Antibody side chains against a bacterial glycine-rich cell wall structural protein

The surface covered by this antibody Fv, on a bacterial glycine-rich cell wall structural protein, consisted of two helices and the edge of a neighboring sheet. The light chain lay mainly over the helices, while the heavy chain reached from an aspartate on one helix across to the strands.

Target sequence: MKVMLATKGSALDSEIDDRFARAGYFLIYDDETQHLDVIDNSKQLSHGAGPQAVQIAIDNACCCLLSAIPGENAIKAIKSAGIEVYEAVGLSASQALEKLKTNQLKKL

Starting antibody: VH: QVQLVQSGAEVKKPGASVKVSCKAFGYTFTSNVMHWVRQAPGQGLEWVGWINLNNGETKYAQKFQGRVTMTRDTSISTAYMELSRLRSDDTAVYYCARLVQNPVQNYRWVWGQGTMVTVSS VL: DIQMTQSPSSVSASVGDRVTIACRASQDIGMYVNWYQQRPGKAPQLLIYAANFLQSGVPSRFSGSGSGTDFTLTINSLQPEDFATYYCQQSLTPPRTFGGGTKLEIK

Predicted starting complex, target first:
């Protein structure tokens, strides 16, 4: 499975950011190959951040998004694209991935 | 730098099959999906489908369902599109395209050069 | 399937003109529209994604707008190299359907 995580830092030990669209980074983790792609979002322009973040998840064929609660329009779009959204604030990226595998995250 | 190179032009008779290849050079082959798009002569773009290069999962436009099969061989960084039971209205240029994304490069779509498939009686 | 209706099918304009191309989706697709430029004999190239984000390297005279069902691509101060065909595409869900295209011809 391929998972997008909205994080404060660029590594799997980084915390999940408390904002979705304006997270410092998006991590694209493939659980089957253990490959990690890192997208630096720290230079994100102030407008339109939500749709850009959602388009990134769609175009990377992510099944799941682990993040802070996205805005209402973003959640609608993510669900319409068949992507499951999980709240993961308070966890590191690696902790969020483990809880996803054990069905311990709140699905939104 | 990622580059997509497609197999050469093909001429087929109605009822035959064609298999177009798309070989990736440069960065990671399996990091996202490969799209296939076709364009009949003088016509617009038509989305055929996509394949998840990691797990081989596919989605096809309904008009191609049952006639198109998309596959990949990760050992040679190559995606394939096979179209069966060809008709004259399948004559088109077939493109592969993918997202290229990494910490150094901006979000970019890369397209193959296209493969002309001609179906004539 | 989501249908994308593009208008006009062709437009003639002069260098320096402002050109606007419209695209309508058959259902609400939020902001999930891509715009492509295709020069004769070449593969398409992405101009804009997520309705209004310019692809890196695309001149600032290109802009996109819209949400829901109605979207526009605008070219300010048309240049000779902008002579091409333009396509919209919904990018929310498969099938990722394209609009019918708009051929931009220079007078």
């Amino acid at each position: 499975m391929k998972v997008m995580l909205a994080t404060k830092g660029s590594a799997l030990d980084s915390e999940i950011d408390d904002r979705f669209a304006r997270a410092g980074y998006f991590l694209i983790y493939d659980d089957e190959t253990q490959h990690l792609d890192v997208i630096d979002n720290s230079k994100q322009l102030s407008h339109g951040a939500g749709p850009q973040a959602v388009q990134i998840a769609i175009d990377n064929a992510c099944c799941c998004l682990l993040s802070a609660i996205p805005g209402e329009n973003a959640i609608k779009a993510i669900k319409s694209a068949g992507i499951e959204v999980y709240e993961a604030v308070g966890l590191s990226a690696s902790q969020a991935l483990e809880k996803l595998k054990t069905n311990q995250l709140k699905k939104l | 730098q990622v580059q997509l190179v497609q197999s050469g032009a093909e001429v087929k008779k109605p009822g035959a099959s064609v298999k177009v290849s798309c070989k990736a050079f440069g960065y990671t082959f399996t990091s996202n999906v490969m799209h296939w798009v076709r364009q009949a002569p003088g016509q617009g773009l038509e989305w055929v489908g996509w394949i998840n290069l990691n797990n081989g999962e596919t989605k096809y436009a309904q008009k191609f369902q049952g006639r198109v099969t998309m596959t990949r061989d990760t050992s040679i960084s190559t995606a394939y599109m096979e179209l069966s039971r060809l008709r004259s209205d399948d004559t088109a240029v077939y493109y592969c395209a993918r997202l290229v994304q990494n910490p150094v490069q901006n979000y970019r779509w890369v397209w193959g050069q296209g493969t002309m498939v001609t179906v004539s009686s | 399937d989501i249908q994308m209706t593009q208008s006009p099918s062709s437009v003639s304009a002069s260098v320096g003109d402002r050109v606007t191309i419209a695209c309508r989706a058959s259902q609400d697709i939020g902001m999930y529209v891509n715009w492509y430029q295709q020069r004769p004999g070449k593969a398409p190239q992405l101009l804009i994604y997520a309705a209004n984000f310019l692809q890196s390297g695309v001149p600032s005279r290109f802009s996109g707008s819209g949400s829901g069902t109605d979207f526009t691509l605008t070219i300010n101060s048309l240049q000779p190299e902008d002579f091409a065909t333009y396509y919209c595409q919904q990018s929310l869900t498969p099938p990722r359907t394209f609009g019918g295209g708009t051929k931009l011809e220079i007078k």

Residues are numbered sequentially along each chain, not by an antibody convention. All structures and binding effects here are model predictions, and experiments might show something different. Each mutant was compared with its parent, the best design up to that point.

Mutant 1. Changing heavy-chain Leu99 to His and Tyr107 to Asn, both in CDR-H3, was predicted to be harmful. His99 hydrogen-bonded to target Asp59 where leucine had packed, but Asn107 lost the tyrosine's bond to that aspartate and only grazed target Gln52. Packing elsewhere along the helix also disappeared, perhaps outweighing the new contacts.

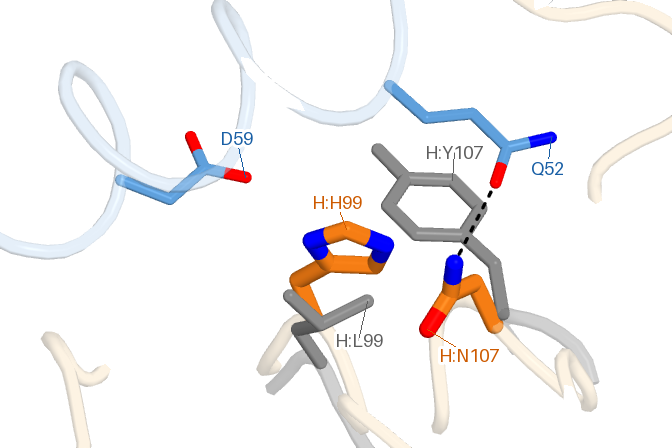
Heavy-chain Leu99 to His and Tyr107 to Asn are overlaid near target Gln52 and Asp59, with old side chains gray, new ones orange and target residues blue. Each close-up shows one of several predicted models, with close polar atoms joined by dashes; a bond that most other predictions lack is treated as absent in the text.

Mutant 2. The replacement of heavy-chain Ser31 with Thr in CDR-H1 was predicted to be harmless but brought no gain, so the parent stayed. Both residues made a backbone hydrogen bond to target Lys2, apparently unaffected by the extra methyl group.

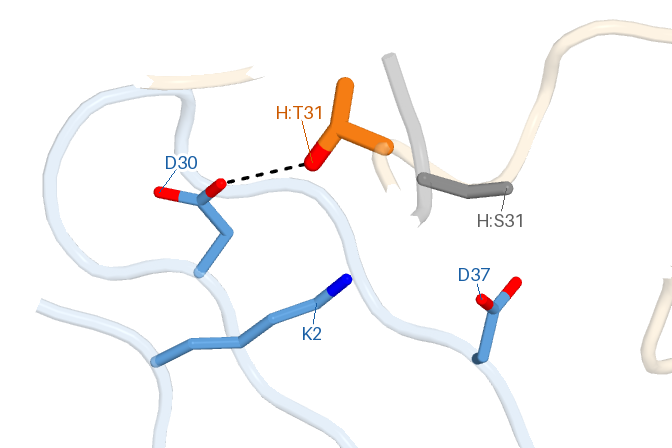
Heavy-chain Ser31 to Thr is shown with target Lys2, Asp30 and Asp37.

Mutant 3. Heavy-chain Trp109 to Pro, with light-chain Tyr49 to Phe, was expected to reduce affinity. Proline gave up the tryptophan's packing on target Asp59, and heavy-chain Leu99 and Tyr107 lost their contacts there too. In the light-chain framework, Phe49 still lay against target Gln52 but lacked the hydroxyl that had bonded to it.

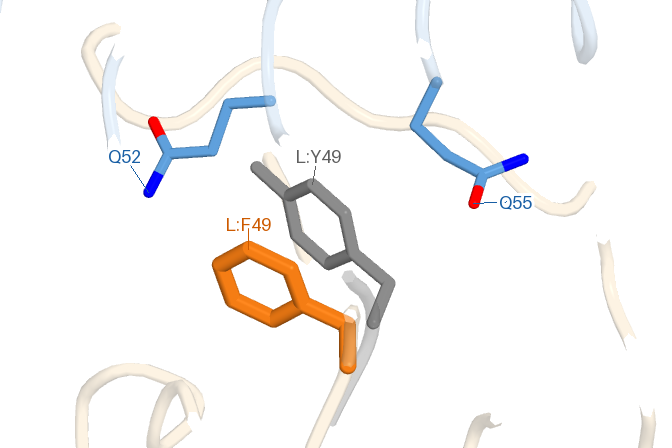
Light-chain Tyr49 to Phe is shown with target Gln52 and Gln55.

Mutant 4. Pairing heavy-chain Tyr107 to Lys with Trp109 to Leu was computed to be unfavorable. Both aromatic residues had touched target Asp59, whereas neither successor held a lasting contact. A lysine placed near an acid did not guarantee a salt bridge.

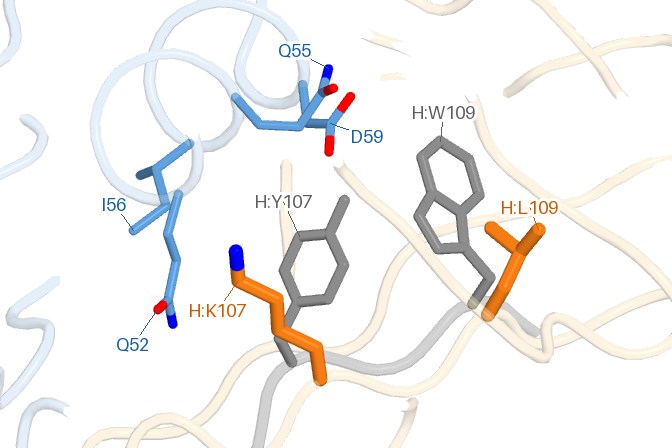
Heavy-chain Tyr107 to Lys and Trp109 to Leu appear beside target Gln52, Gln55, Ile56 and Asp59.

Mutant 5. Light-chain Leu92 to Gly, in CDR-L3, was predicted to be severely damaging. Leucine had rested against target Ala77, and without it the antibody could not be placed reliably. Glycine may have both removed nonpolar packing and loosened the loop.

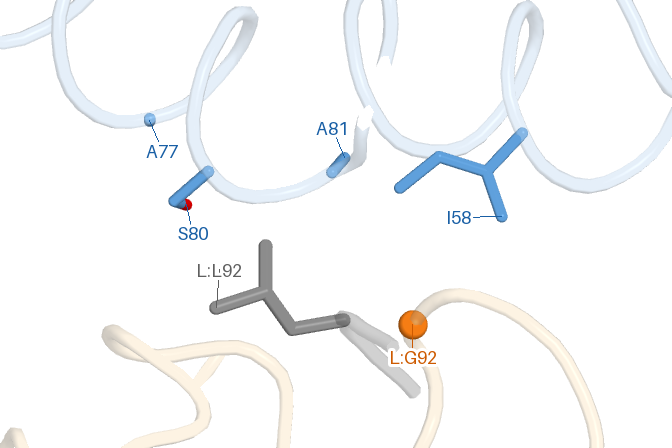
Light-chain Leu92 to Gly is shown with target Ile58, Ala77, Ser80 and Ala81.

Mutant 6. Together, heavy-chain Gln101 to Asn and Trp109 to Arg were predicted to be harmful. The shorter amide left target Ile39 and Asn60 for Gln55 and Asp59, while Arg109 found no stable partner. The antibody shifted, and heavy-chain positions 99, 107 and 109 all lost their hold on target Asp59.

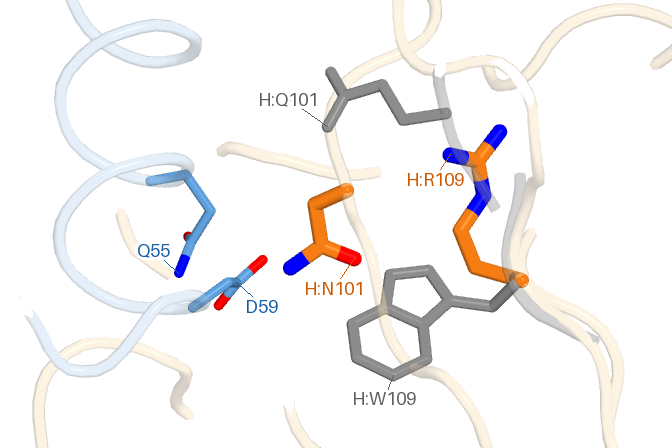
Heavy-chain Gln101 to Asn and Trp109 to Arg are overlaid near target Gln55 and Asp59.

Mutant 7. Heavy-chain Trp109 to Arg alone was expected to reduce affinity sharply. Arginine formed a salt bridge with target Asp59 in place of ring packing, but light-chain contacts with target Pro51 and Gln55 were lost. The ring may have helped seat the two chains in a way that a charge pair could not.

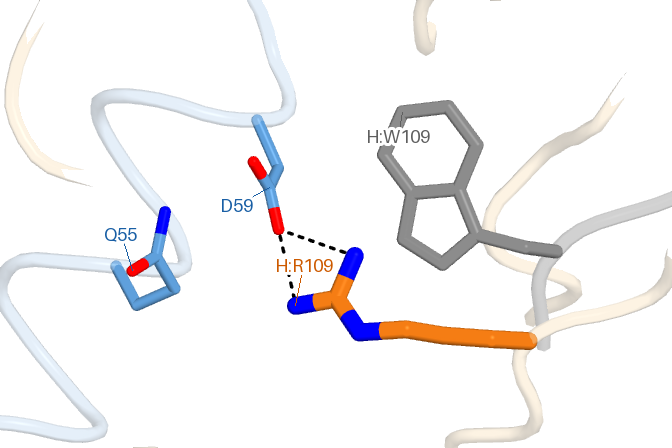
Heavy-chain Trp109 to Arg appears beside target Gln55 and Asp59.

Mutant 8. Heavy-chain Thr30 to Ser with light-chain Thr93 to Tyr was computed to be unfavorable. Both positions had made little or no contact before, and now Ser30 formed a backbone hydrogen bond to target Asp37 while Tyr93 leaned on target Ser80. Contacts with target Gln52, Gln55 and Asp59 were lost elsewhere, suggesting that gains at the rim did not repay losses at the center.

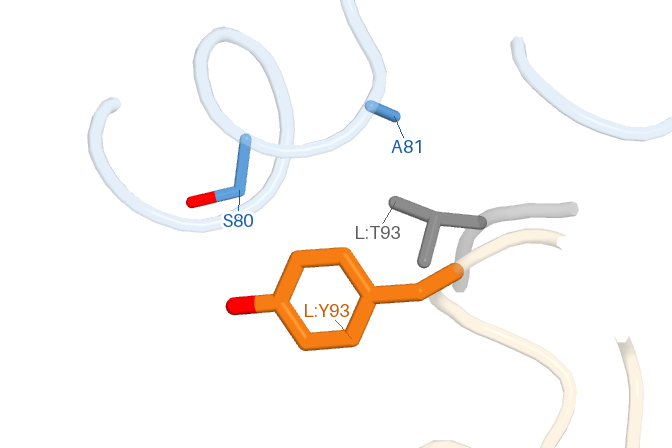
Light-chain Thr93 to Tyr is shown with target Ser80 and Ala81.

Mutant 9. Combining heavy-chain Asn54 to Gln with light-chain Leu92 to Gly was predicted to be very harmful. The original residues had bonded to target Asp30 and packed against target Ala77, respectively, but the mutant gave no dependable arrangement. Since the glycine had done this alone, the glutamine's effect remained unknown.

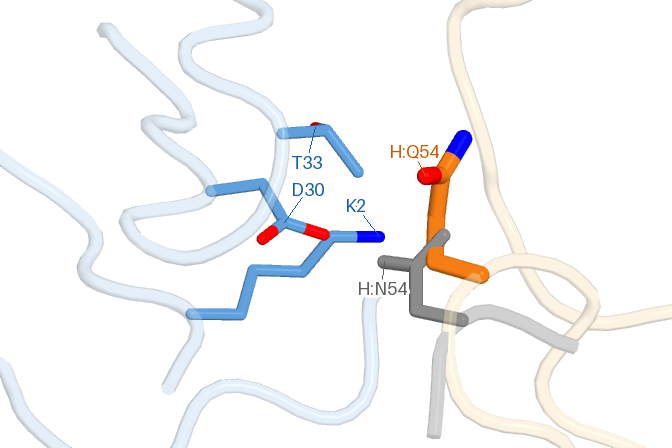
Heavy-chain Asn54 to Gln is shown with target Lys2, Asp30 and Thr33.

Mutant 10. Light-chain Tyr32 to Arg and Arg96 to Met were computed to be strongly unfavorable. The pair removed a CDR-L1 ring spanning target Pro51, Val54, Gln55 and Ala77, along with a CDR-L3 salt bridge to target Asp59. No reliable complex emerged, and either loss could have been responsible.

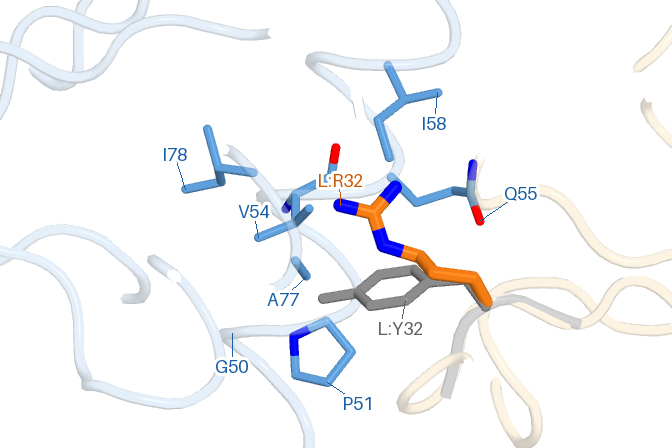
Light-chain Tyr32 to Arg is laid onto the parent's pose near target Pro51, Val54, Gln55 and Ala77.

Mutant 11. Light-chain Leu92 to Tyr was expected to reduce affinity greatly. As with glycine, replacing the leucine beside target Ala77 left the antibody's position uncertain. The site seemed to need a medium-sized nonpolar side chain, since neither a much smaller nor a larger residue served.

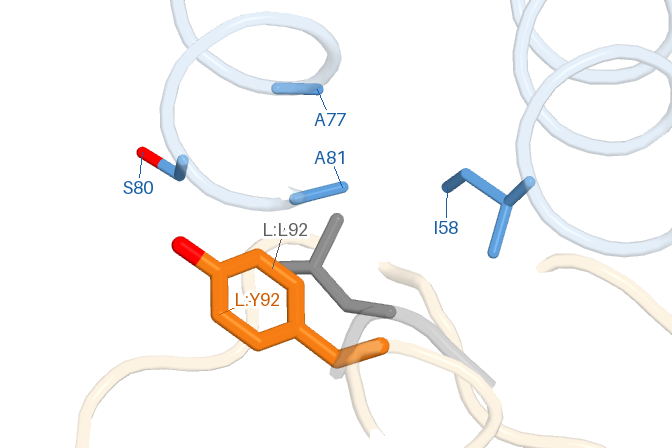
Light-chain Leu92 to Tyr appears beside target Ile58, Ala77, Ser80 and Ala81.

Mutant 12. Heavy-chain Val33 to Trp with light-chain Arg96 to Tyr was predicted to be highly damaging. Valine had touched target Ala61, and arginine had paired with target Asp59. With no trustworthy structure for the mutant, crowding by tryptophan and loss of the charge were only possible explanations.

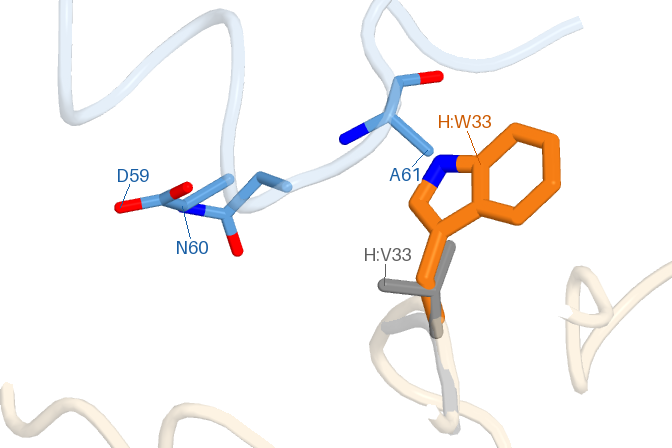
Heavy-chain Val33 to Trp is laid onto the parent's pose near target Asp59, Asn60 and Ala61.

Mutant 13. Heavy-chain Pro103 to Asp was predicted to be advantageous, and this mutant succeeded the starting design as parent. Proline had only brushed target Val38. Now the antibody shifted, heavy-chain Asn102 and Val104 formed backbone-to-backbone hydrogen bonds with target Asp40, and the valine met target Phe26, although heavy-chain Ser31 released target Lys2. The new aspartate sat near the like charge of target Asp40, so the benefit probably came from freeing the backbone of proline's constraint.

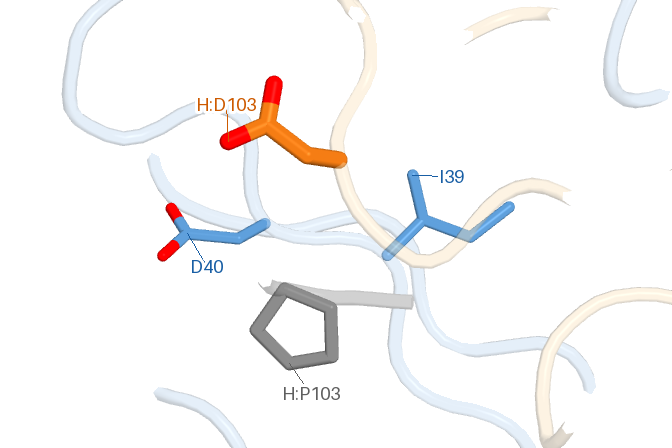
Heavy-chain Pro103 to Asp is overlaid near target Ile39 and Asp40.

Mutant 14. Heavy-chain Asn54 to Asp and light-chain Tyr32 to Val were predicted to be damaging, and neither was kept. Asp54 gained a salt bridge to target Lys2 but faced the like charge of target Asp30, formerly a hydrogen-bond partner. Valine touched only target Ile58, giving up the tyrosine's broad coverage of the helices.

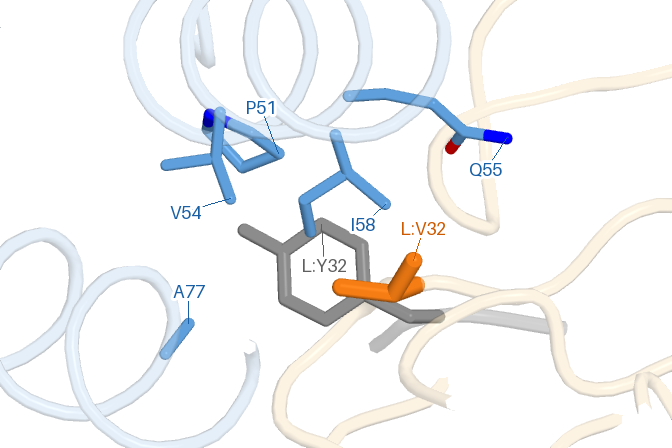
Light-chain Tyr32 to Val is shown with target Pro51, Val54, Gln55, Ile58 and Ala77.

Mutant 15. Heavy-chain Asn102 to Arg with light-chain Phe53 to Ile was expected to enhance affinity, and both were carried forward. Arg102 preserved the backbone pairing with target Asp40. In CDR-L2, isoleucine exchanged the ring's contact with target Gln52 for target Leu45 and Gly48, a plausible match for an aliphatic group. The heavy chain also gained hydrogen bonds to target Asp37, Lys43 and Gln52, but neither replacement could be credited alone.

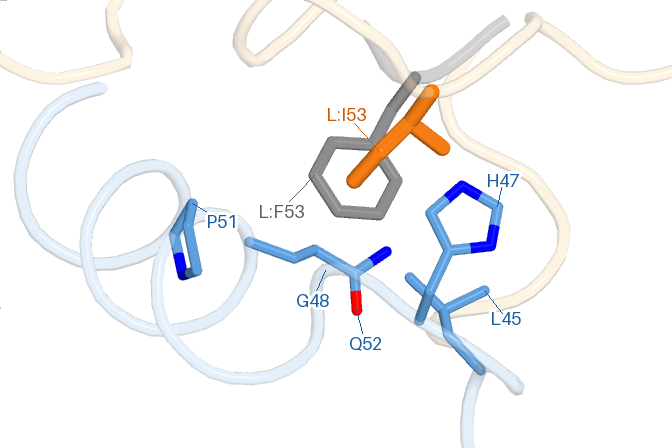
Light-chain Phe53 to Ile appears beside target Leu45, His47, Gly48, Pro51 and Gln52.

Mutant 16. Heavy-chain Asn52 to Asp plus light-chain Gly30 to Phe was predicted to be helpful, and both joined the parent. In CDR-H2, Asp52 turned a glancing contact with target Lys2 into a salt bridge. Phe30 covered target Lys76, Ala77 and Ser80, where glycine had made no lasting contact. Together these gains apparently outweighed the loss of heavy-chain Asn54 packing on target Asp30 and of the salt bridge from light-chain Asp28 to target Lys76.

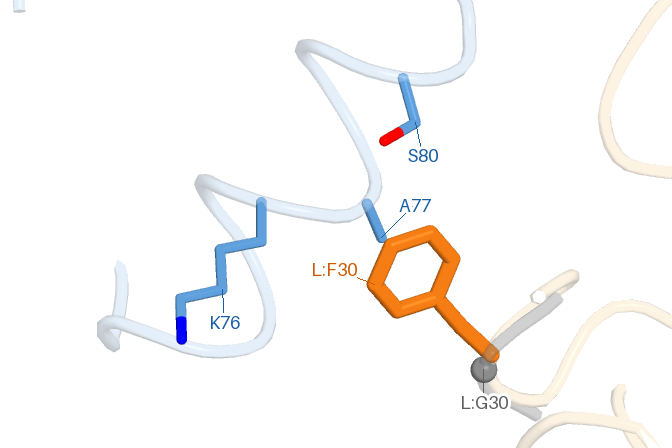
Light-chain Gly30 to Phe is shown with target Lys76, Ala77 and Ser80.

Mutant 17. Heavy-chain Ser31 to Lys with light-chain Tyr32 to Lys was computed to be highly unfavorable, leaving the parent unchanged. Lys31 converted a hydrogen bond with target Asp37 into a salt bridge. Lys32 reached target Val54, Ile58 and the backbone of Pro51 but no longer covered target Gln55 or Ala77. Putting a charge on this largely nonpolar patch may have been the main cost.

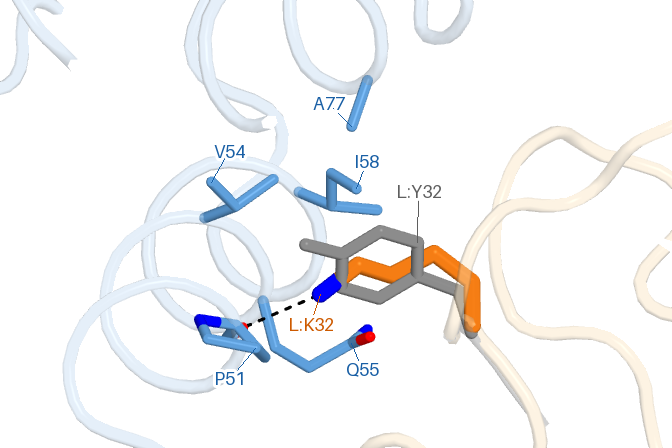
Light-chain Tyr32 to Lys appears beside target Pro51, Val54, Gln55, Ile58 and Ala77.

Mutant 18. Heavy-chain Arg102 to Ile and light-chain Tyr32 to Phe were predicted to be tolerated, with little change, and the parent was retained. Isoleucine kept the backbone bond to target Asp40, and phenylalanine reproduced the tyrosine's packing. This suggested that the backbone mattered most at the first site and the ring at the second.

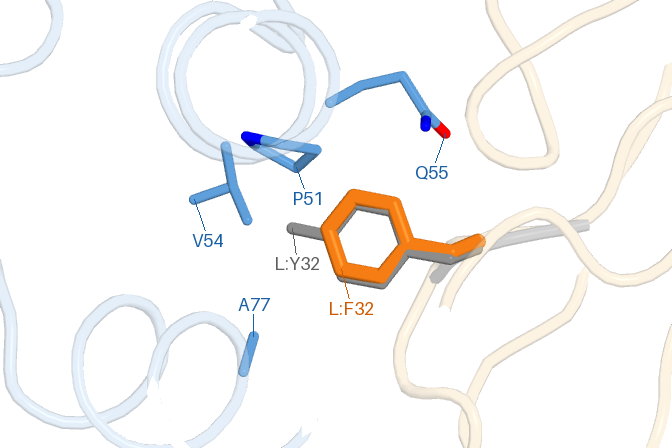
Light-chain Tyr32 to Phe is shown with target Pro51, Val54, Gln55 and Ala77.

The best design was mutant 16, computed to be far more favorable than the start. It carried heavy-chain Asn52 to Asp, Asn102 to Arg and Pro103 to Asp, with light-chain Gly30 to Phe and Phe53 to Ile, and its interface was predicted with confidence.

Final antibody: VH: QVQLVQSGAEVKKPGASVKVSCKAFGYTFTSNVMHWVRQAPGQGLEWVGWIDLNNGETKYAQKFQGRVTMTRDTSISTAYMELSRLRSDDTAVYYCARLVQRDVQNYRWVWGQGTMVTVSS VL: DIQMTQSPSSVSASVGDRVTIACRASQDIFMYVNWYQQRPGKAPQLLIYAANILQSGVPSRFSGSGSGTDFTLTINSLQPEDFATYYCQQSLTPPRTFGGGTKLEIK

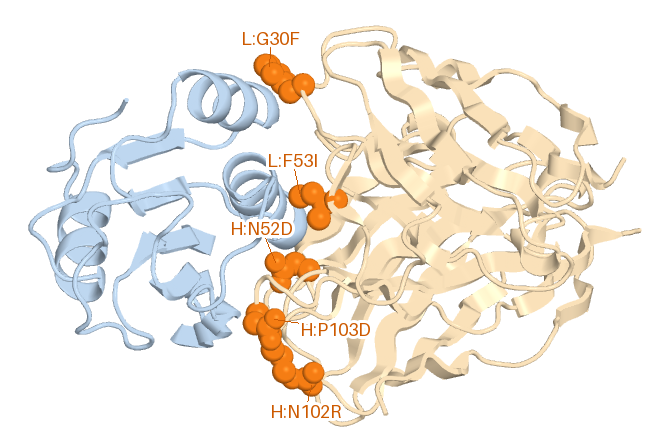
The whole final complex shows the target in pale blue, the antibody in pale orange and the side chains that differ from the start as orange spheres.

Over the target's helices, the predictions favored nonpolar coverage by the light chain: an aromatic ring at position 32 and leucine at 92. Light-chain Phe30 and Ile53 extended that coverage, though each was tested only alongside another replacement. Target Asp59 was best served by light-chain Arg96 with heavy-chain Leu99 and Tyr107. Heavy-chain Trp109 also seemed worth keeping, although it made no steady contact in the final complex.

Along the sheet, the predictions favored a CDR-H3 backbone able to pair with target Asp40, with aspartate in place of proline at heavy-chain position 103 and some freedom of side chain at 102. An acid at heavy-chain position 52 complemented target Lys2. They disfavored mutants that put a small or charged residue at light-chain position 32, stripped aromatic residues from around target Asp59, or gained a peripheral contact or salt bridge at the expense of central packing.